# Shaping a minibinder for lumazine synthase

The target is 6,7-dimethyl-8-ribityllumazine synthase from an unclassified Candidatus Peregrinibacteria bacterium.

Target sequence: MRIALIVSKFNPEITQRLLNGAYKGLQQHGLSESDYDTFIVPGAFDIPAVAQKLSQSKKYAGLITLGAVIRGETDHYRTVCDGVTYGIQKVSIENVTPILFGVLMCDTMDQARARSEDDESNKGFECAQGLFELLPYFNS

Starting binder: SEARAAFLREIRARHPEPMDRMLALIDEAMETGDQSLFVEAFQNINKDAPSGVLTKEEARAMSEEANDFYEEFKRKYGLEDNR

Modelled complex:
């Protein structure tokens, strides 16, 4: 089975920590580097389109999406968050593909740091765990 | 902060190579506008902590410093989350 990770560049302190957490979670389920592909996009708003392309390819049993949107960096925080959330969910439903939502949407950088620690509370790690809970519903 | 700056000077005095590498990547990113160089800087820090090259506290201080430069980078190049 193959898994795709989509990670945004914007706020790389956070997104790279989330990516490491996701890797640890996948490895804990027995996957190795040959079992997953990582796709880097500029920002969280770019995730839905790439997720759609990857889901349509039918190469991946599931996707993990990783990003960080911090309030106060633009006037459009709510719009970006709503667009990313809607877009990712739409892709998942339309392609019948499990897509784990690891895009942090926080008021502060410290809140985002707290969700990307090097431990089991890491949102990327949680996404990997959640993916393996969902996969039995999609395997036939 | 003044405490973080002092700590970073101590890190650089003991292990100049990790700090010098981070700063070189940041300098190049600021000159070129290439956000991927910040990604590389954070990847290096994240690898150096579990390998024992940096303590967890040292890696945290370096990451916070790199992120302060990233905030300046965003302002310089007008980067926004919505492209």
């Amino acid at each position: 089975m193959r898994i795709a990770l989509i990670v945004s560049k914007f706020n790389p302190e956070i997104t790279q920590r989330l990516l490491n957490g996701a890797y640890k979670g996948l490895q804990q389920h027995g996957l190795s580097e040959s079992d997953y592909d990582t796709f880097i996009v500029p920002g969280a708003f770019d995730i839905p389109a790439v997720a759609q392309k990857l889901s349509q390819s039918k190469k991946y049993a599931g996707l993990i999406t990783l990003g960080a949107v911090i309030r106060g960096e633009t006037d459009h925080y709510r719009t970006v968050c709503d667009g990313v959330t809607y877009g990712i969910q739409k892709v998942s439903i339309e392609n019948v593909t499990p897509i784990l939502f690891g895009v942090l949407m926080c008021d502060t950088m410290d809140q985002a740091r707290a969700r990307s620690e090097d431990d089991e509370s890491n949102k990327g790690f949680e996404c990997a765990q959640g993916l393996f809970e969902l996969l039995p519903y999609f395997n036939s | 902060s003044e405490a973080r700056a002092a700590f970073l000077r101590e890190i650089r005095a003991r292990h100049p190579e990790p700090m010098d590498r981070m700063l070189a990547l940041i300098d190049e990113a600021m000159e070129t506008g290439d956000q991927s160089l910040f990604v590389e800087a954070f990847q290096n820090i994240n690898k150096d902590a579990p390998s024992g090259v940096l303590t967890k506290e040292e890696a945290r201080a370096m990451s916070e410093e790199a992120n302060d430069f990233y905030e300046e980078f965003k302002r310089k190049y007008g980067l926004e989350d919505n492209r």

Every structure and every effect on binding here is a model's prediction, a plausible guess with no measurement behind it.

## The binder's tail and the end of helix 4

Leu79, in the binder's tail, rests against target Phe10. What happens to affinity when we change Leu79 to Ile? It is predicted to fall, so the starting design stays the parent, the best design so far, on which each variant is built. Ile79 still meets Phe10, and binder Glu64 now reaches target Arg113, so the contacts do not explain the loss.

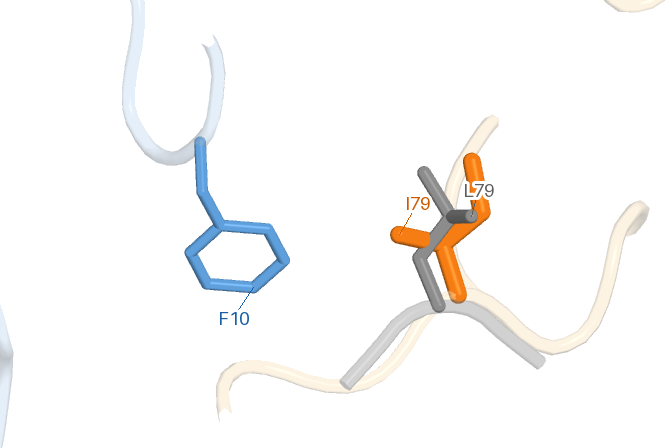
Leu79 to Ile beside target Phe10, with the old side chain in gray, the new one in orange and target residues in blue. These views use one predicted model apiece and draw its polar contacts as dashes; the description keeps to bonds found in a majority of the models.

Binder Asp81 also lies against target Phe10. Would a colleague be justified in thinking that Asp81 to Thr binds more poorly than the parent? Yes, according to the model, and Asp81 stays. Thr81 only grazes the ring. Losing the charge or adding a branch close to the backbone may change how the tail lies.

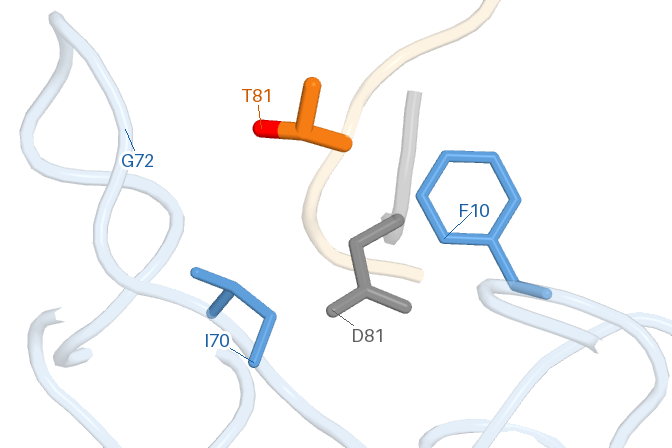
Asp81 to Thr near target Phe10, Ile70 and Gly72, with the old binder laid onto the new pose.

Lys74, on binder helix 4, touches target Phe10 and hydrogen-bonds to target Asn11. Should we worry about changing Lys74 to Val? No, predicted binding is about the same, and the parent stands. Valine keeps the Phe10 contact but cannot make the hydrogen bond, which therefore seems dispensable. In the tail, Asp81 leaves Phe10 and Arg83 meets target Gly43.

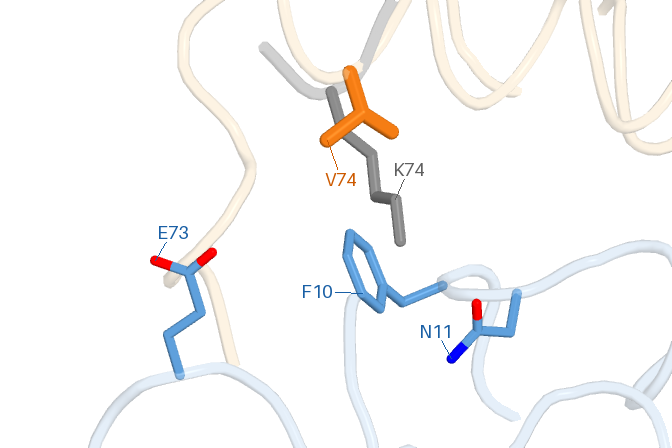
Lys74 to Val with target Phe10, Asn11 and Glu73.

## Along helices 3 and 4

On binder helix 3, Gln35 leans on target Lys9, while Glu40 has no lasting contact with the target. How should a variant with Gln35 to Glu and Glu40 to Ile rank against the parent? Above it in predicted binding, and it becomes the new parent. Glu35 still meets Lys9, and Ile40 stays clear of the target. Binder Asn82 picks up target His76, while binder Arg83 loses its salt bridge to target Asp46. A negative charge near a lysine could help, as could isoleucine's effect on the binder itself, but we cannot credit either change alone.

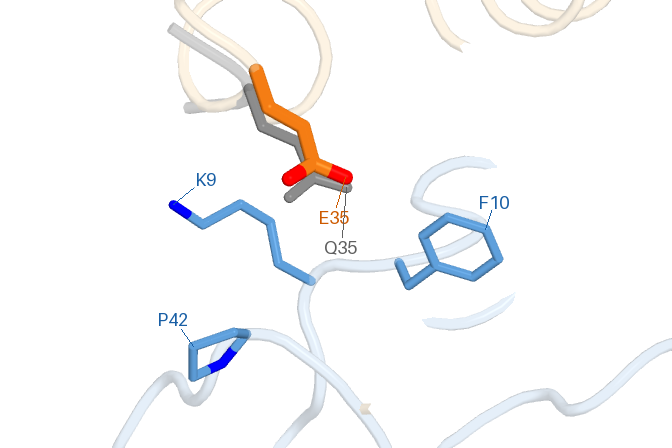
Gln35 to Glu with target Lys9, Phe10 and Pro42.

Binder Phe42 covers target Pro12, Glu13 and Gln16, and binder Asn67 touches that same Glu13. What becomes of affinity with Phe42 to Leu and Asn67 to Arg together? It is predicted to drop sharply, and we keep neither change. The model cannot place this binder reliably, so there are no new contacts to read. Leucine may cover the patch less well, or arginine may be too long for its place, even beside an acidic residue.

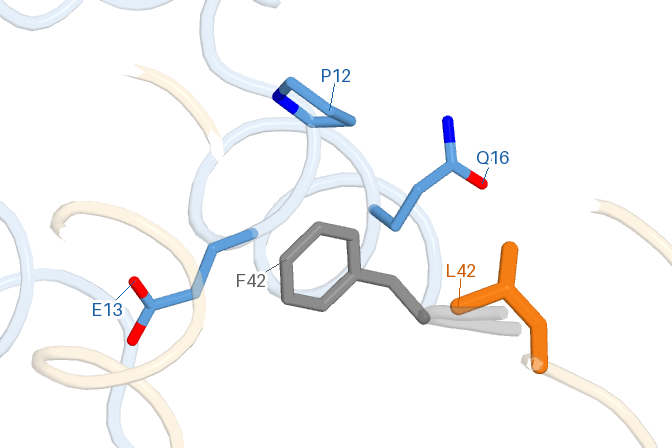
Phe42 to Leu near target Pro12, Glu13 and Gln16, with the variant laid onto the parent's pose.

Binder Asn46 brushes target Gln16, Arg17 and Asn20. Binder Tyr70 lies over target Asn11 and Pro12 and hydrogen-bonds to the Asn11 backbone. Is it true that Asn46 to Arg with Tyr70 to Val binds more poorly? Yes, the prediction is far worse, again with no trustworthy placement, and the parent remains. Valine lacks tyrosine's reach and hydroxyl, while the new arginine could bring positive charge close to target Arg17. Either or both might be responsible.

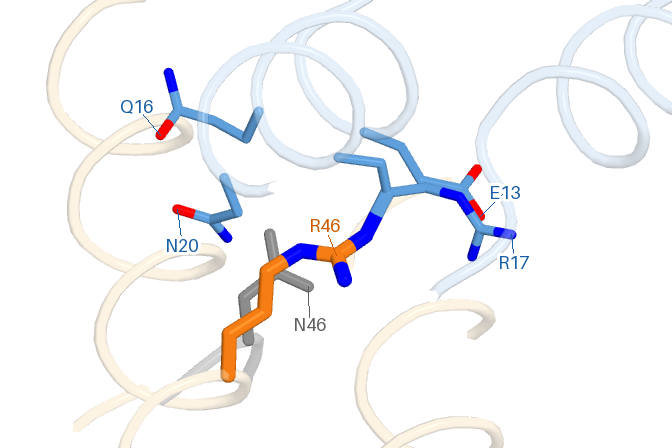
Asn46 to Arg with target Glu13, Gln16, Arg17 and Asn20.

Lys56, on binder helix 4, makes only glancing contact with target Asp118. Might Lys56 to Ile wreck binding? No, it seems to leave predicted binding alone, and we keep the lysine. Ile56 finds no steady partner, and there was presumably little at this edge to lose.

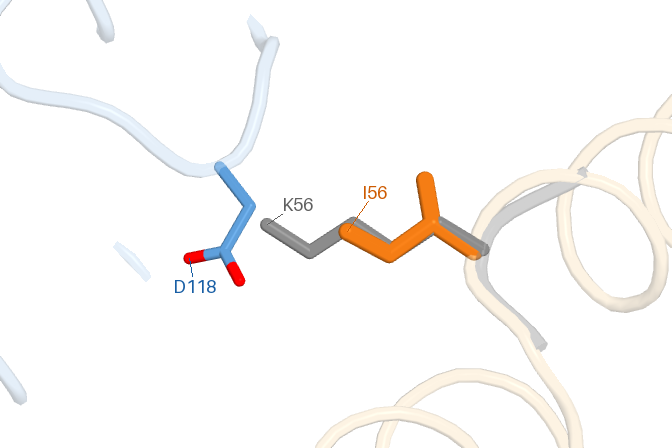
Lys56 to Ile near target Asp118.

Further along that helix, Ser63 sits against target Glu13. Where does Ser63 to His rank? Far below the parent in predicted binding, so serine stays. His63 touches both Glu13 and target Arg17, but a wider reach need not mean a better fit. The ring probably crowds a spot that suits a small side chain.

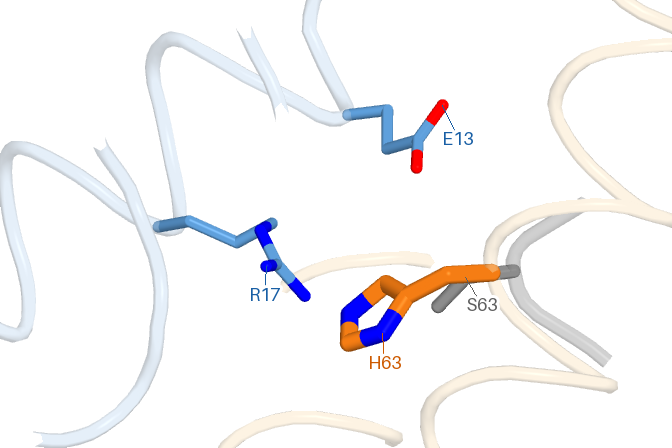
Ser63 to His with target Glu13 and Arg17.

## The tail and the helix faces

In the parent's tail, Glu80 skims target Phe10 and Arg83 rests on target Pro42. What do Glu80 to Gln and Arg83 to Gln do to affinity? It holds steady in the prediction, and the parent is unchanged.

Gln80 still only skims Phe10. Gln83, however, settles against target Phe10, Val69 and Ile70, hydrogen-bonds to target Asn11 and the Ile70 backbone, and pairs its own backbone with that of target Ala44 and Phe45. Binder Asn82 moves from target His76 to Phe10, which binder Asp81 leaves. So much rearrangement for no net gain suggests a flexible tail with several comparable resting places.

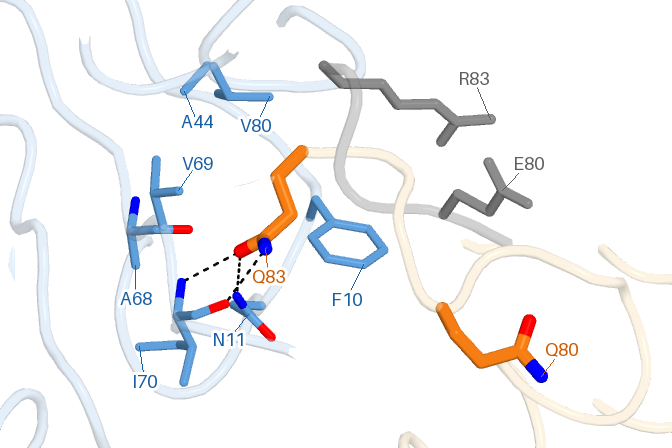
Arg83 to Gln and Glu80 to Gln with target Phe10, Asn11, Ala44, Val69 and Ile70.

Glu64, on binder helix 4, just reaches target Arg113. Suppose a colleague expects Glu64 to Trp to bind more poorly: do you agree? The model says it binds more strongly, and this variant becomes the parent. Trp64 lies against Arg113. A broad aromatic ring can cover an arginine and attract its positive charge, which plausibly offers more than a distant glutamate did.

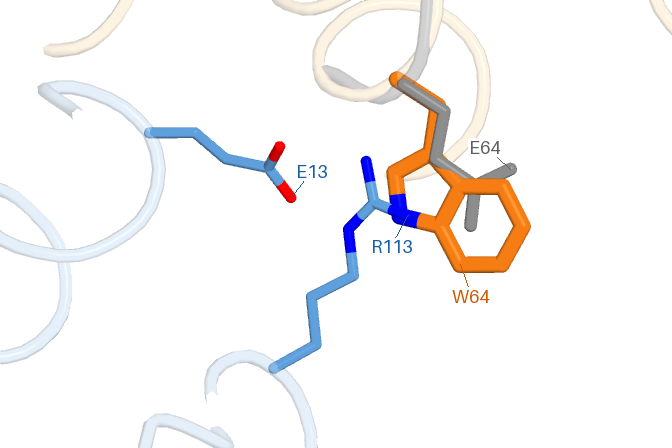
Glu64 to Trp with target Glu13 and Arg113.

Binder Gln43 both touches and hydrogen-bonds to target Gln16, while binder Asp81 meets target Phe10. Is there cause for concern in Gln43 to Thr with Asp81 to Tyr? Yes, binding is predicted to worsen, and both changes are dropped. Thr43 keeps a hydrogen bond to Gln16 but loses the close packing, Tyr81 finds no lasting contact, and binder Asn82 leaves target His76. The earlier threonine at 81 also fared worse, so replacing the aspartate may contribute, though position 43 cannot be excluded.

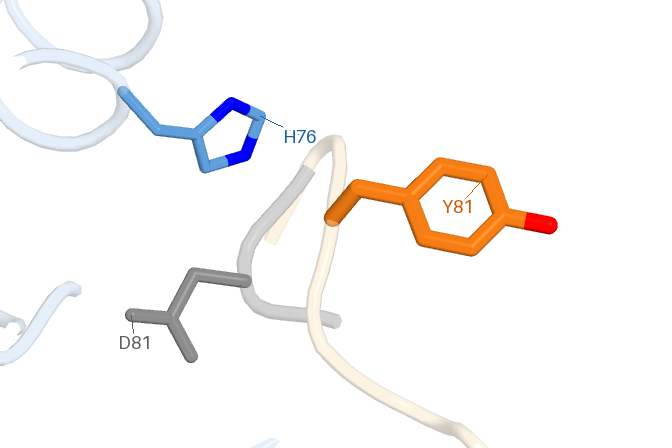
Asp81 to Tyr near target His76, with the old binder laid onto the new pose.

## Helix 3 beside target Asn20

Binder Pro50 has no steady contact with the target. How does Pro50 to Asn rank against the parent? Higher in predicted binding, and we carry it forward. Asn50 hydrogen-bonds to target Asn20 and Lys24. Binder Asn46 now bonds to the backbone of target Gln16 and rests on Asn20, and binder Lys56 bonds to the backbone of target Asp118, although binder Tyr70 loses its packing against target Asn11. The amide supplies polar groups that proline lacks, and removing proline's rigid ring may also let the helix settle closer.

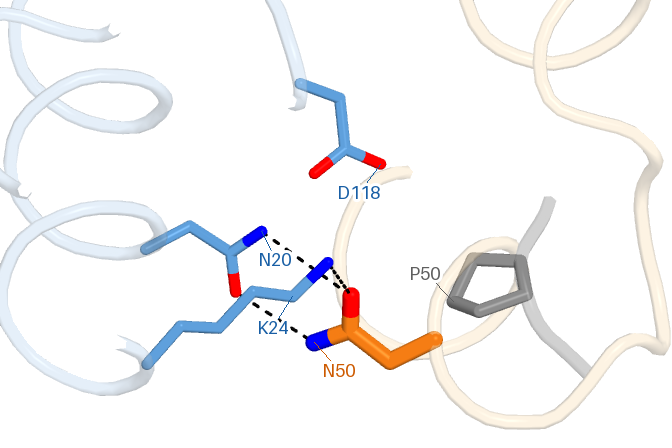
Pro50 to Asn with target Asn20, Lys24 and Asp118.

With binder Asn46 now engaging target Gln16 and Asn20, what happens when we change Asn46 to Trp? Predicted affinity falls, and asparagine stays. Trp46 lies against target Arg17 and Asp118 instead. Binder Glu35 regains contact with target Lys9, and binder Trp64 bonds to target Glu13, but these apparently do not make up for the lost polar fit. A compact amide seems to suit position 46, which also fits the poor showing of the variant with arginine there.

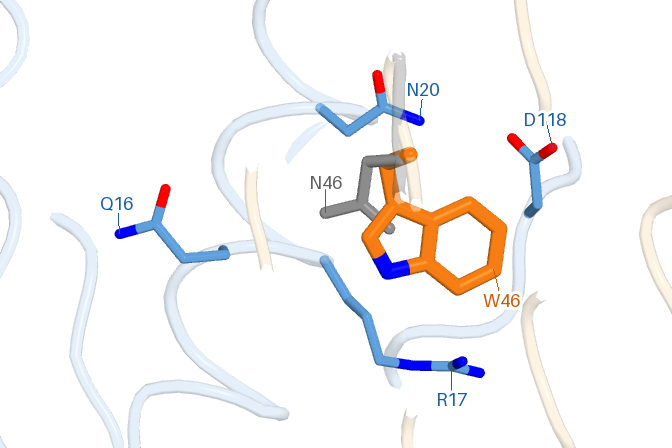
Asn46 to Trp with target Gln16, Arg17, Asn20 and Asp118.

## Around target Phe10 and Pro12

Binder Phe42 still spans target Pro12, Glu13 and Gln16. Would you side with a colleague who says Phe42 to Met binds more poorly? The model finds binding comparable, and the parent stands. Met42 covers the same patch, so a flexible nonpolar chain can apparently replace the ring. The Glu35 and Trp64 contacts seen in the previous variant appear here too, while binder Arg60 comes near the like charge of target Arg17.

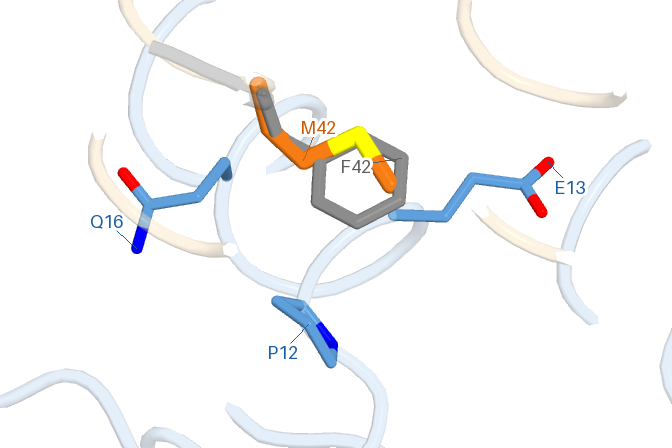
Phe42 to Met with target Pro12, Glu13 and Gln16.

In the current parent, binder Leu79 only grazes target Phe10. Should we be uneasy about Leu79 to Ile in this setting? No, predicted binding is essentially unchanged, and leucine stays. Ile79 rests on Phe10, binder Glu35 meets target Lys9, and binder Arg83 forms a salt bridge with target Asp46. The same change hurt the starting design, so its effect seems to depend on the rest of the binder.

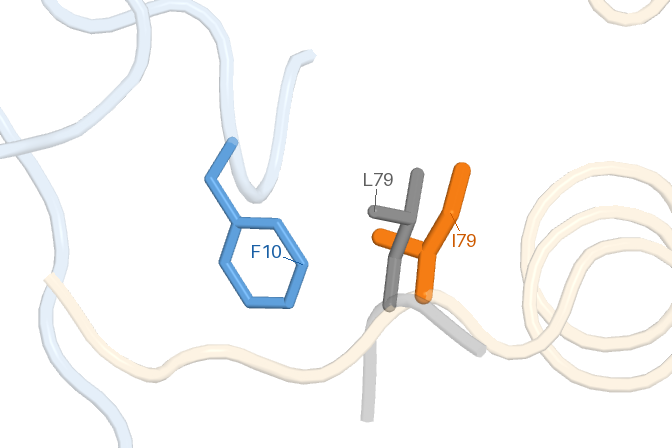
Leu79 to Ile beside target Phe10.

Where should we place Phe42 to Ile, at the binder position covering target Pro12, Glu13 and Gln16? Level with the parent in predicted binding, so phenylalanine stays. Ile42 keeps Glu13 and Gln16 but loses Pro12. Binder Glu35 meets target Lys9, binder Gln43 loses its packing on Gln16, and binder Lys56 and Arg60 approach the like charges of target Lys24 and Arg17. Since methionine and isoleucine are both tolerated, Asn67 to Arg becomes the stronger suspect in the earlier paired loss, although leucine at 42 was never tried alone.

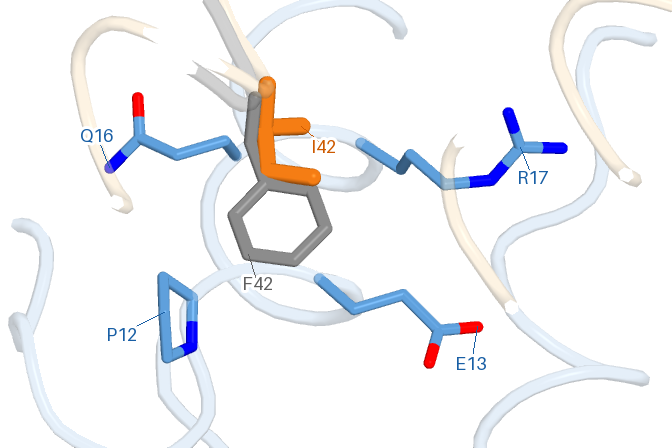
Phe42 to Ile with target Pro12, Glu13, Gln16 and Arg17.

## What this target wants

The best design carries Gln35 to Glu, Glu40 to Ile, Pro50 to Asn and Glu64 to Trp. It is predicted to bind far better than the start, with a confidently modelled interface.

Final binder: SEARAAFLREIRARHPEPMDRMLALIDEAMETGDESLFVIAFQNINKDANSGVLTKEEARAMSWEANDFYEEFKRKYGLEDNR

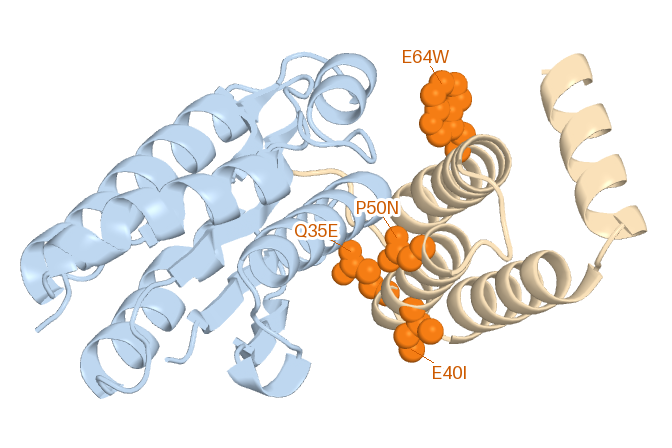
The final complex, with the target in pale blue, the binder in pale orange and side chains that differ from the start as orange spheres.

On binder helix 3, the predictions favor a nonpolar side chain at 42, not necessarily aromatic, amid polar partners for the target's surface. Binder Ser36 and Val39 meet target Lys9, and Gln43 holds target Gln16. Compact amides at 46 and 50 engage target Gln16, Asn20 and Lys24. Glu35 and Ile40 are supported only as a pair.

On helix 4, they favor tryptophan at 64 against target Arg113 and a small residue at 63. Binder Tyr70, bonded to the target Asn11 backbone, and Asn67, against target Glu13, are worth keeping, though neither was changed alone. Binder Arg60 forms a salt bridge with target Glu117, while positions 56 and 74 each tolerate a nonpolar replacement.

The predictions argue against bulky side chains at binder positions 46 and 63, and against replacing Asp81. They also give little reason to chase extra contacts in the tail, where new interactions bring no expected gain in affinity.